Side-chain changes in a minibinder against a Chloroflexota acyl-CoA thioesterase

The target, an acyl-CoA thioesterase from Chloroflexota: MEEKTLPYYHPITVRYADLDPQGHVNNAAYMTYLEAARLGYYERAGIWSPESGDHTGMVVAHAEIDFLAPIAYGQPLRVGVRLEKMGTKSMVFDFLVEAADGSRAFARGQSVMVAYDNATESSRPIPPEWREKLSEFEGNTKND

The starting minibinder: MLREITVEEFFALGYPVYELNDFVRYVKRANVGHLRQSFDFKGKKYIIEIENDGKVKVFEVLN

Folding the sequences together gives this model.
């Protein structure tokens, strides 16, 4: 079951500093693209803003990425993001790194995020406000 | 099926040291609990796992 449109797409500009000696995007740089896209998702869903930048209230318990094709300098890019699963304390996000027009996939990724209380340095249940906003954001796009 | 190989064996195959180092740096900077990546390299599929403390395991995917 392949979805044609994900709830959120984050445009990415490949920078010269992202390149490896072969002139392709360094594999580790893909992780920074996923981070940027996830923060954009949070902001658009209403659970985070840049003014709250001292912490997001989440930690990355697990991340994975399958590299499918190299990205050349000048490739218009976007990262698609969707919330795959929401548990009591955790959220699973899927990512698709693709050409900006959707014509080619370069990588697929996933992150397991855990809601986290920085003051007690421990995991916590997802705030009810987040659960509501995330469900609404995802519901607005699932009816396509 | 997976076969674990040493990092030394993986570098001997020609995998760039800087790529692995960059991933280890990312894991530490972003405080990632566990990172797994997969990719094709010289006709075979590999999996690299990196723990939060920087420990690395490399697997060749066998068919």
């Amino acid at each position: 079951m392949e979805e044609k449109t994900l709830p959120y797409y984050h445009p990415i500009t490949v920078r010269y500093a992202d390149l490896d000696p072969q002139g392709h995007v360094n594999n580790a740089a893909y992780m920074t693209y996923l981070e940027a896209a996830r923060l954009g998702y949070y902001e658009r869903a209403g659970i985070w803003s840049p003014e709250s930048g001292d912490h997001t209230g989440m930690v990355v318990a697990h991340a994975e990425i399958d590299f499918l094709a190299p990205i050349a300098y000048g490739q218009p890019l976007r990262v698609g993001v969707r919330l795959e699963k929401m548990g009591t304390k955790s959220m699973v996000f899927d990512f698709l790194v693709e050409a900006a027009d959707g014509s080619r996939a370069f990588a697929r990724g996933q992150s397991v995020m855990v809601a986290y209380d920085n003051a007690t340095e421990s995991s916590r249940p997802i705030p009810p406000e987040w659960r509501e906003k995330l469900s609404e954001f995802e519901g607005n796009t699932k009816n396509d | 099926m997976l076969r674990e190989i040493t990092v030394e064996e993986f570098f001997a195959l020609g995998y760039p040291v800087y790529e692995l180092n960059d991933f280890v740096r990312y894991v530490k900077r972003a405080n990632v609990g566990h990172l797994r990546q997969s990719f094709d390299f010289k006709g075979k599929k590999y999996i690299i796992e990196i723990e939060n403390d920087g420990k690395v395991k490399v697997f060749e995917v066998l068919n």

All structures and outcomes here were predicted computationally, and none was tested by experiment.

1. The first variant changed the binder's Phe10 to Leu and Ser38 to Ile. Phe10 had no stable target contact, while Ser38, on the binder's second strand, hydrogen-bonded to the target's Asp66 and paired backbones with Ile65 and Phe67. The variant ranked higher than the starting design and became the reference, the design to beat. Leu10 made no lasting contact either, but Ile38 kept the pairing and lay against the target's Glu64 and Asp66. A β-branched side chain suits a strand and may explain the gain, though neither change was tried alone.

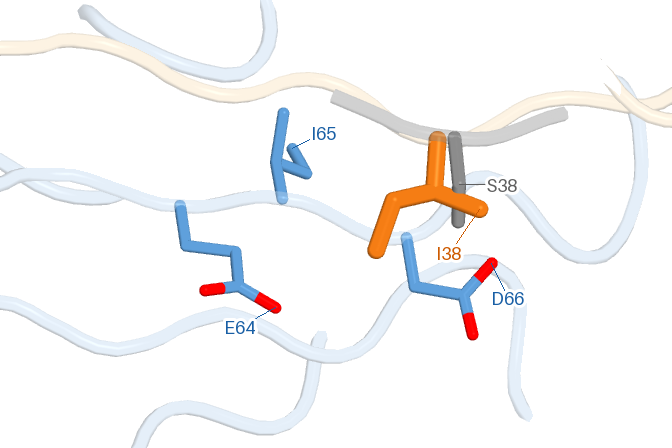
Ser38 to Ile beside the target's Glu64, Ile65 and Asp66, with the old side chain gray, the new one orange and target residues blue. The close-ups each come from a single predicted structure, whose polar contacts are dashed; the discussion ignores those that don't recur across predictions.

2. Val32 to Leu was combined with Leu35 to Ile. Val32, in a binder loop, had touched the target's Val60, and Leu35, on the second strand, had rested on its Ala63. This variant scored far below the reference. No reliable binding arrangement emerged, so there were no new contacts to interpret. Both changes preserved hydrophobicity, which suggests that shape mattered at one or both sites.

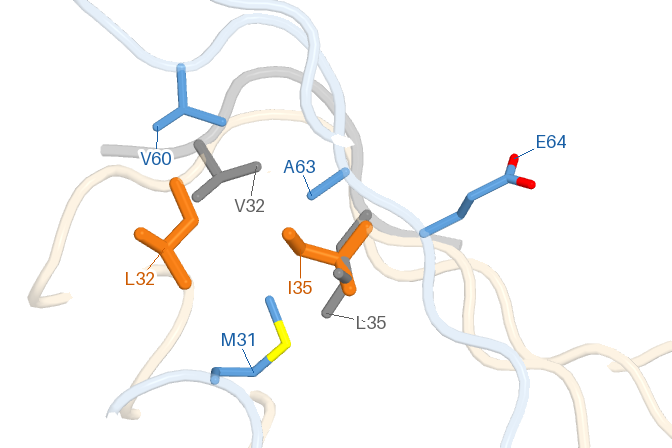
Leu35 to Ile and Val32 to Leu, with the target's Met31, Val60, Ala63 and Glu64.

3. Next came Phe23 to Tyr and Val32 to Ile. Phe23, on the binder's second helix, had nestled among the target's Asn27, Ala28, Met31 and Phe67, while Val32 met its Val60. The pair was expected to reduce affinity sharply. Tyr23 hydrogen-bonded to the backbone of the target's Asn27 but lost Met31, and Ile32 additionally reached Ala63. The binder also lost Glu19's hydrogen bond to that same backbone and Arg29's salt bridge to the target's Glu35. The added hydroxyl may have shifted the helix, although Ile32 could share the blame.

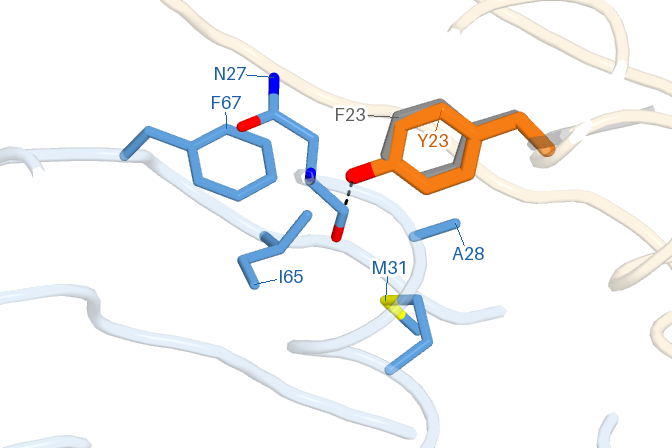
Phe23 to Tyr among the target's Asn27, Ala28, Met31, Ile65 and Phe67.

4. Arg36 to Leu was tried alone. This strand arginine had lain against the target's His62 and Glu64, forming a salt bridge with the latter, and its backbone paired with Ala63 and Ile65. The variant ranked lower. Leu36 kept the packing and pairing but not the salt bridge, so removing a positive charge beside the acidic Glu64 was the likely cost.

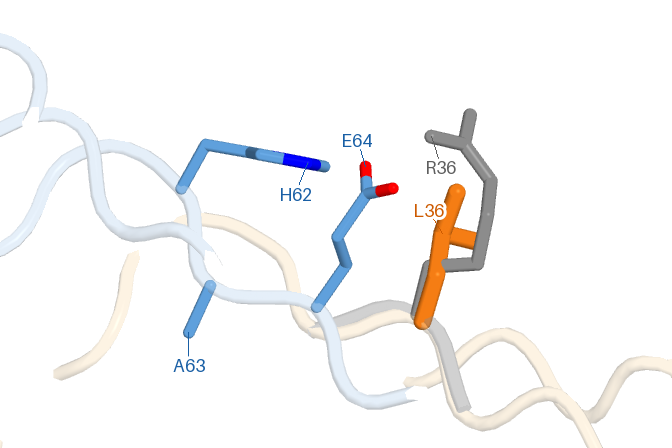
Arg36 to Leu next to the target's His62, Ala63 and Glu64.

5. This variant changed Arg29 to Tyr and His34 to Glu. Arg29, on the second helix, had formed the salt bridge to the target's Glu35, and His34 had made backbone hydrogen bonds to its Ala61 and Ala63. A large drop in affinity was predicted. Glu34 preserved those bonds and the binder's Gln37 gained contact with the target's Ile65, but Tyr29 found no lasting partner. Losing the salt bridge while adding negative charge near an already acidic surface probably hurt.

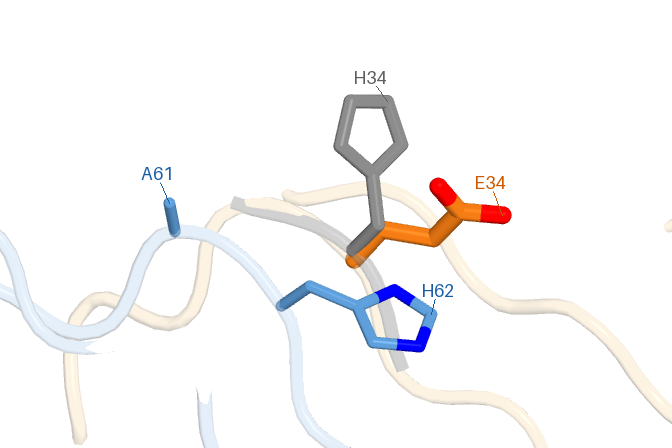
His34 to Glu near the target's Ala61 and His62.

6. Glu19 to Thr was paired with Leu35 to Arg. Glu19, on the second helix, had touched the target's Asn27 and hydrogen-bonded to its backbone, while sitting near the like-charged Asp20. Leu35 had contacted the target's Ala63. The result ranked far lower, and the binder could not be placed with confidence. Forcing a charge into the nonpolar site at 35 was a plausible cause, but no contacts were available to support that.

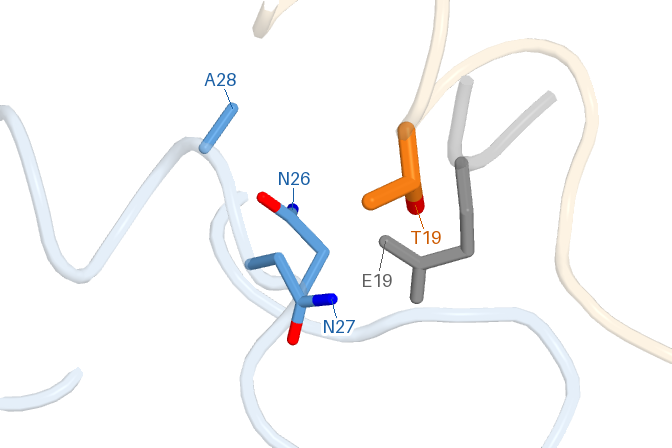
Glu19 to Thr with the target's Asn26, Asn27 and Ala28.

7. His34 to Ile and Ile38 to Asn both altered the second strand. His34 had paired with the target's Ala61 and Ala63, and Ile38 with its Ile65 and Phe67, while also leaning on Glu64 and Asp66. The variant scored below the reference. All the pairing survived, Ile34 touched the target's His62, and Asn38 hydrogen-bonded to Glu64 and Asp66. Such bonds may gain little in competition with water, and asparagine favors strands less than isoleucine does, though Ile34 may also have contributed.

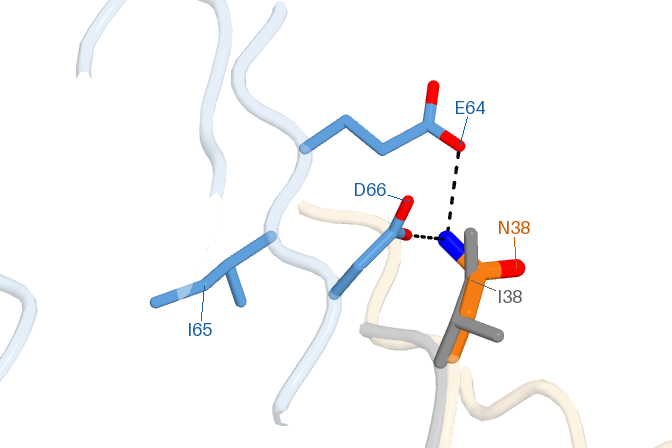
Ile38 to Asn beside the target's Glu64, Ile65 and Asp66.

8. His34 to Tyr came with Leu35 to Met. The histidine had bonded through its backbone to the target's Ala61 and Ala63, and the leucine had sat against Ala63. These changes were expected to reduce affinity. Tyr34 retained the backbone bonds and added contact with the target's His62, while Met35 left Ala63 for the target's Met31. The flexible methionine may have filled the site less well than leucine.

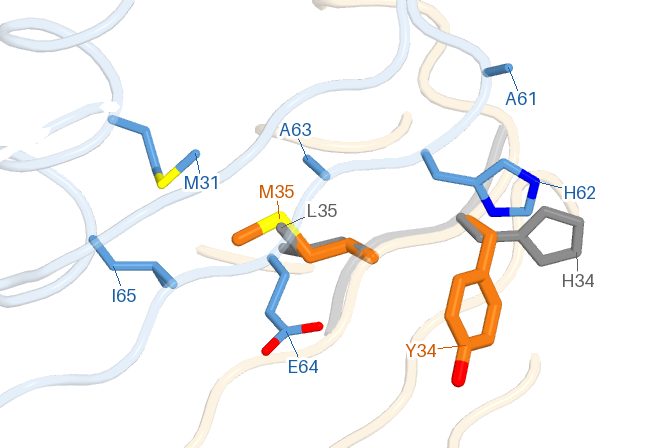
His34 to Tyr and Leu35 to Met, with the target's Met31 and Ala61 through Ile65.

9. Glu19 to Leu was combined with Arg36 to Lys. Glu19 had bonded to the target's Asn27 close to Asp20, and Arg36 had touched its His62 and formed the salt bridge to Glu64. The combination was expected to enhance affinity and became the reference. Leu19 lay against Asn27 without the charge repulsion, while Lys36 kept the backbone pairing and touched Glu64 without a salt bridge. Relief of that repulsion could have helped, and a nearby positive charge may have sufficed at 36, but the effects were not separated.

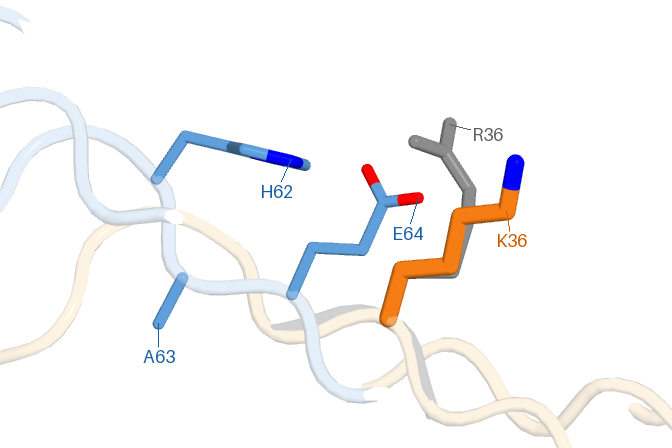
Arg36 to Lys next to the target's His62, Ala63 and Glu64.

10. Here the changes were Gly33 to Ser and Lys36 to Met. Gly33, in the loop before the second strand, had made a backbone hydrogen bond to the target's Val60, and Lys36 had paired with its Ala63 and Ile65 and touched Glu64. The variant ranked lower. Ser33 kept its bond and added contact with the target's Ala61, and Met36 reproduced lysine's contacts. As with Leu36, the missing charge was a likely reason, although losing glycine's flexibility could have mattered.

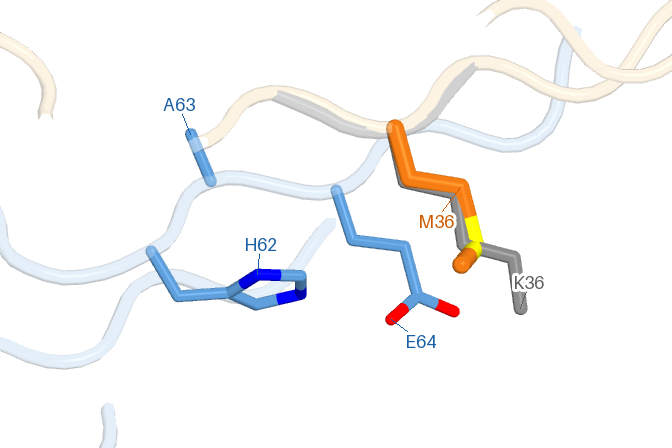
Lys36 to Met with the target's His62, Ala63 and Glu64.

11. Leu19 to Ile accompanied Gln37 to Leu. Leu19 had rested on the target's Asn27, whereas Gln37, on the second strand, only grazed its Ile65 and Phe67. The variant scored about level with the reference, which stayed in place. Ile19 drew back from Asn27, Leu37 settled against Phe67, and the binder's Ile38 regained contact with the target's Glu64. Small gains and losses may have cancelled.

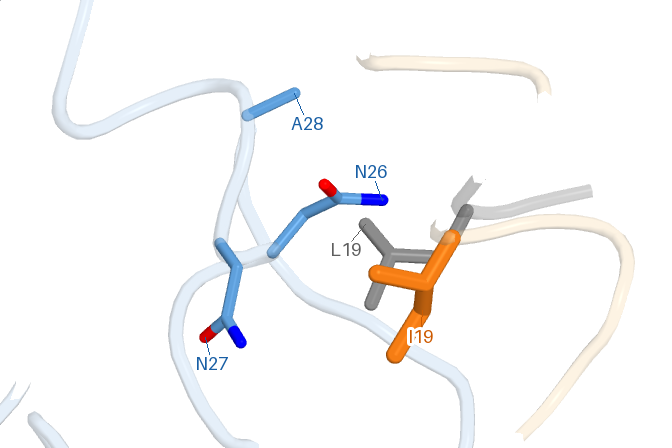
Leu19 to Ile near the target's Asn26, Asn27 and Ala28.

12. Gln37 to Val, made alone, replaced the same glutamine that had brushed the target's Ile65 and Phe67. It ranked higher and became the reference. Val37 pressed against both residues. The binder's Leu19 and Ile38 also picked up the target's Ala28 and Glu64, respectively, while Tyr26 lost its hydrogen bond to the target's Glu35. A compact, β-branched side chain probably suited both the strand and this hydrophobic patch.

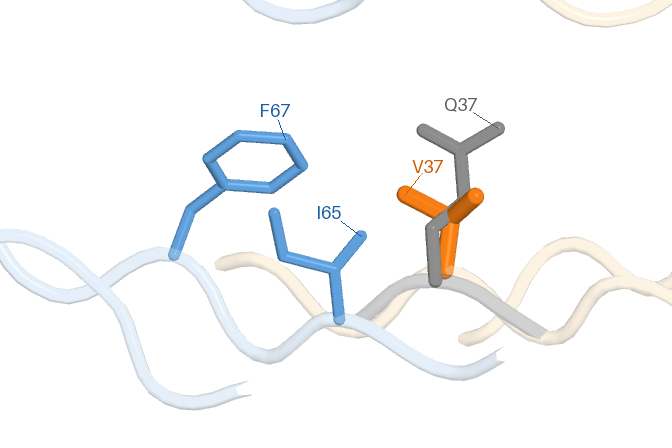
Gln37 to Val against the target's Ile65 and Phe67.

13. Phe23 to Pro replaced the ring lying among the target's Asn27, Ala28, Met31 and Phe67. Predicted affinity fell steeply. Pro23 only skimmed Ala28, the binder's Leu19 lost its contacts, and Asp22 lost its hydrogen bond to the target's Asn26. Tyr26 bonded to the target's Glu35 again and Leu35 reached Met31, without making up the loss. Proline probably both emptied the site and distorted the helix.

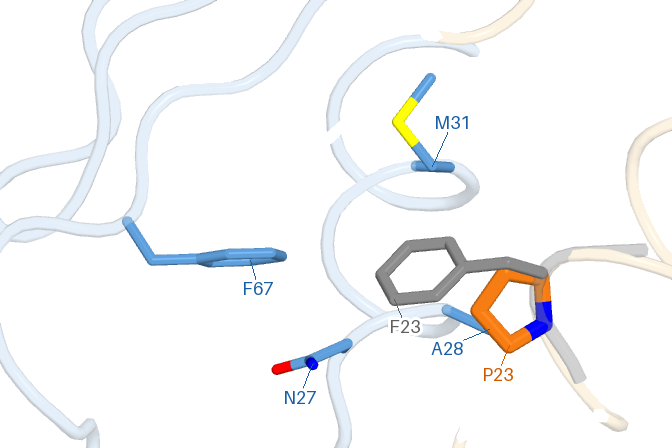
Phe23 to Pro among the target's Asn27, Ala28, Met31 and Phe67.

14. Leu35 to Met was tried with Phe39 to Tyr. These strand residues had touched the target's Ala63 and Phe67, respectively. The pair scored far below the reference. Met35 contacted both Ala63 and the target's Met31, but Tyr39 had no stable partner. The binder's Phe23 lost Met31 and Leu19 lost Ala28, although Tyr26 regained its hydrogen bond to the target's Glu35. Methionine may have crowded Phe23, and the lost aromatic contact at 39 may have added to the damage.

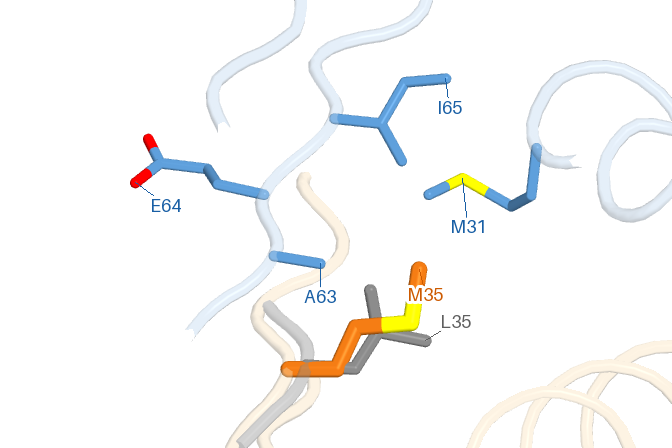
Leu35 to Met with the target's Met31, Ala63, Glu64 and Ile65.

15. Leu19 to Glu and Arg25 to Ala both fell on the second helix. Leu19 had touched the target's Asn27 and Ala28, while Arg25 had no persistent contact. The ranking was essentially unchanged, and the reference was kept. Glu19 again touched and hydrogen-bonded to Asn27 near the target's Asp20, and Ala25 stayed out of the interface. Position 19 therefore seemed tolerant, which cast doubt on charge relief as the source of the gain in variant 9.

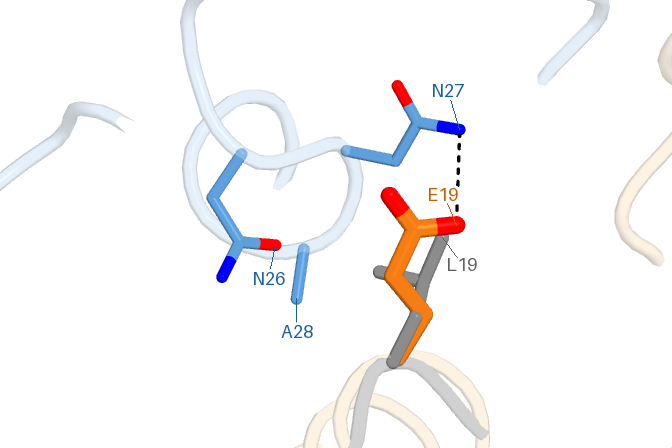
Leu19 to Glu beside the target's Asn26, Asn27 and Ala28.

16. Leu35 to Ile was now tested alone, replacing the side chain that lay on the target's Ala63. It ranked lower. Ile35 kept Ala63 and added the target's Met31, and the binder's His34 came against His62, but Leu19 lost the target's Ala28. As with methionine, reaching Met31 brought no evident benefit, suggesting that leucine's shape let the binder sit better.

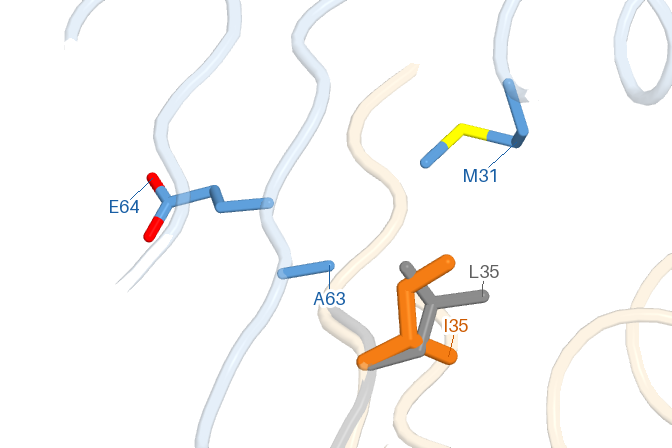
Leu35 to Ile near the target's Met31, Ala63 and Glu64.

17. Phe23 to Asp was combined with Tyr26 to Glu. On the second helix, Phe23 had contacted the target's Asn27, Ala28, Met31 and Phe67, and Tyr26 its Met31 and Glu35. The variant was expected to reduce affinity greatly. Asp23 made only glancing contact with Asn27 and Ala28, and Glu26 still touched Met31 but put a negative charge beside Glu35. The binder's Leu35 gained Met31 while Leu19 lost Ala28. Lost aromatic packing and new repulsion probably both contributed.

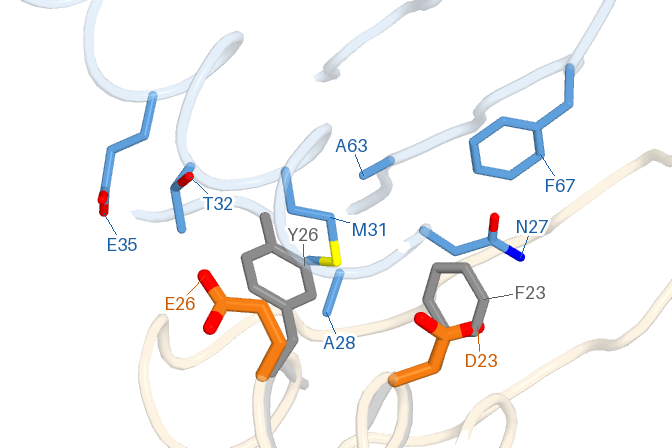
Phe23 to Asp and Tyr26 to Glu, with target residues including Asn27, Ala28, Met31, Glu35 and Phe67.

18. Gly33 to Lys was paired with Val37 to Ile. Gly33 had bonded to the backbone of the target's Val60, and Val37 had rested on its Ile65 and Phe67. The variant ranked about the same, so the reference stood. Lys33 kept the bond and touched the target's Ala61, and Ile37 matched valine's contacts. Both positions apparently had room for more, and the tolerance at 33 pointed further toward Met36 as the cost in variant 10.

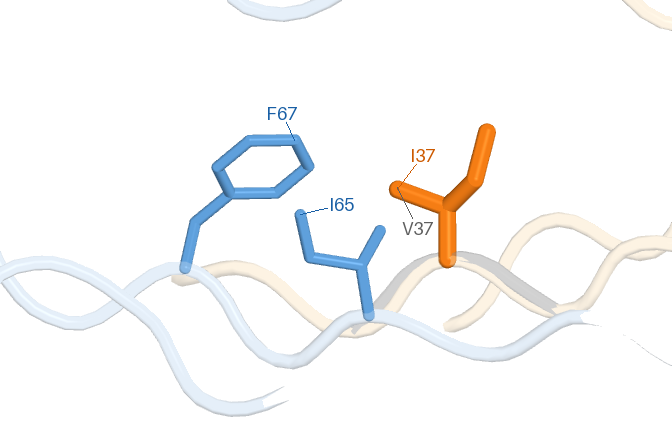
Val37 to Ile against the target's Ile65 and Phe67.

The best design was variant 12, which carried Phe10 to Leu, Glu19 to Leu, Arg36 to Lys, Gln37 to Val and Ser38 to Ile. It ranked far higher than the starting design, and its interface was predicted with confidence.

Its sequence: MLREITVEELFALGYPVYLLNDFVRYVKRANVGHLKVIFDFKGKKYIIEIENDGKVKVFEVLN

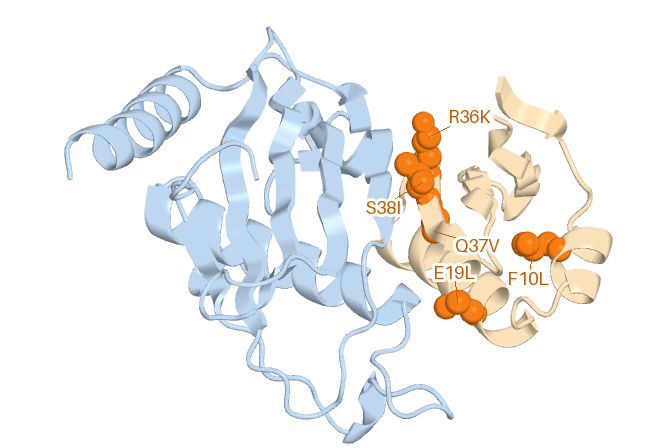
The final complex, with the target pale blue, the binder pale orange and the side chains that differ from the start as orange spheres.

The predictions favored a binder whose loop and strand, from Gly33 to Ile38, paired backbones with the target's Val60 to Phe67. Along that strand they favored leucine at 35 over the target's Ala63, a positive residue at 36 beside Glu64, and β-branched hydrophobic residues at 37 and 38. Only the gain from Val37 was isolated. The binder's Val32 on the target's Val60, His34 beside His62 and Phe39 on Phe67 were also worth keeping, though each was only replaced alongside another change.

On the binder's helix, the predictions favored Phe23 against the target's Asn27, Ala28, Met31 and Phe67, since every variant that replaced it ranked far lower. Tyr26 over the target's Met31 and Arg29 opposite its Glu35 completed that face, with Asp22 hydrogen-bonding to its Asn26. Binder positions 19, 25 and 33 appeared more forgiving. The predictions argued against polar groups or proline at 23, reshaping Leu35, removing the positive charge at 29 or 36, and placing an acid next to the target's Glu35.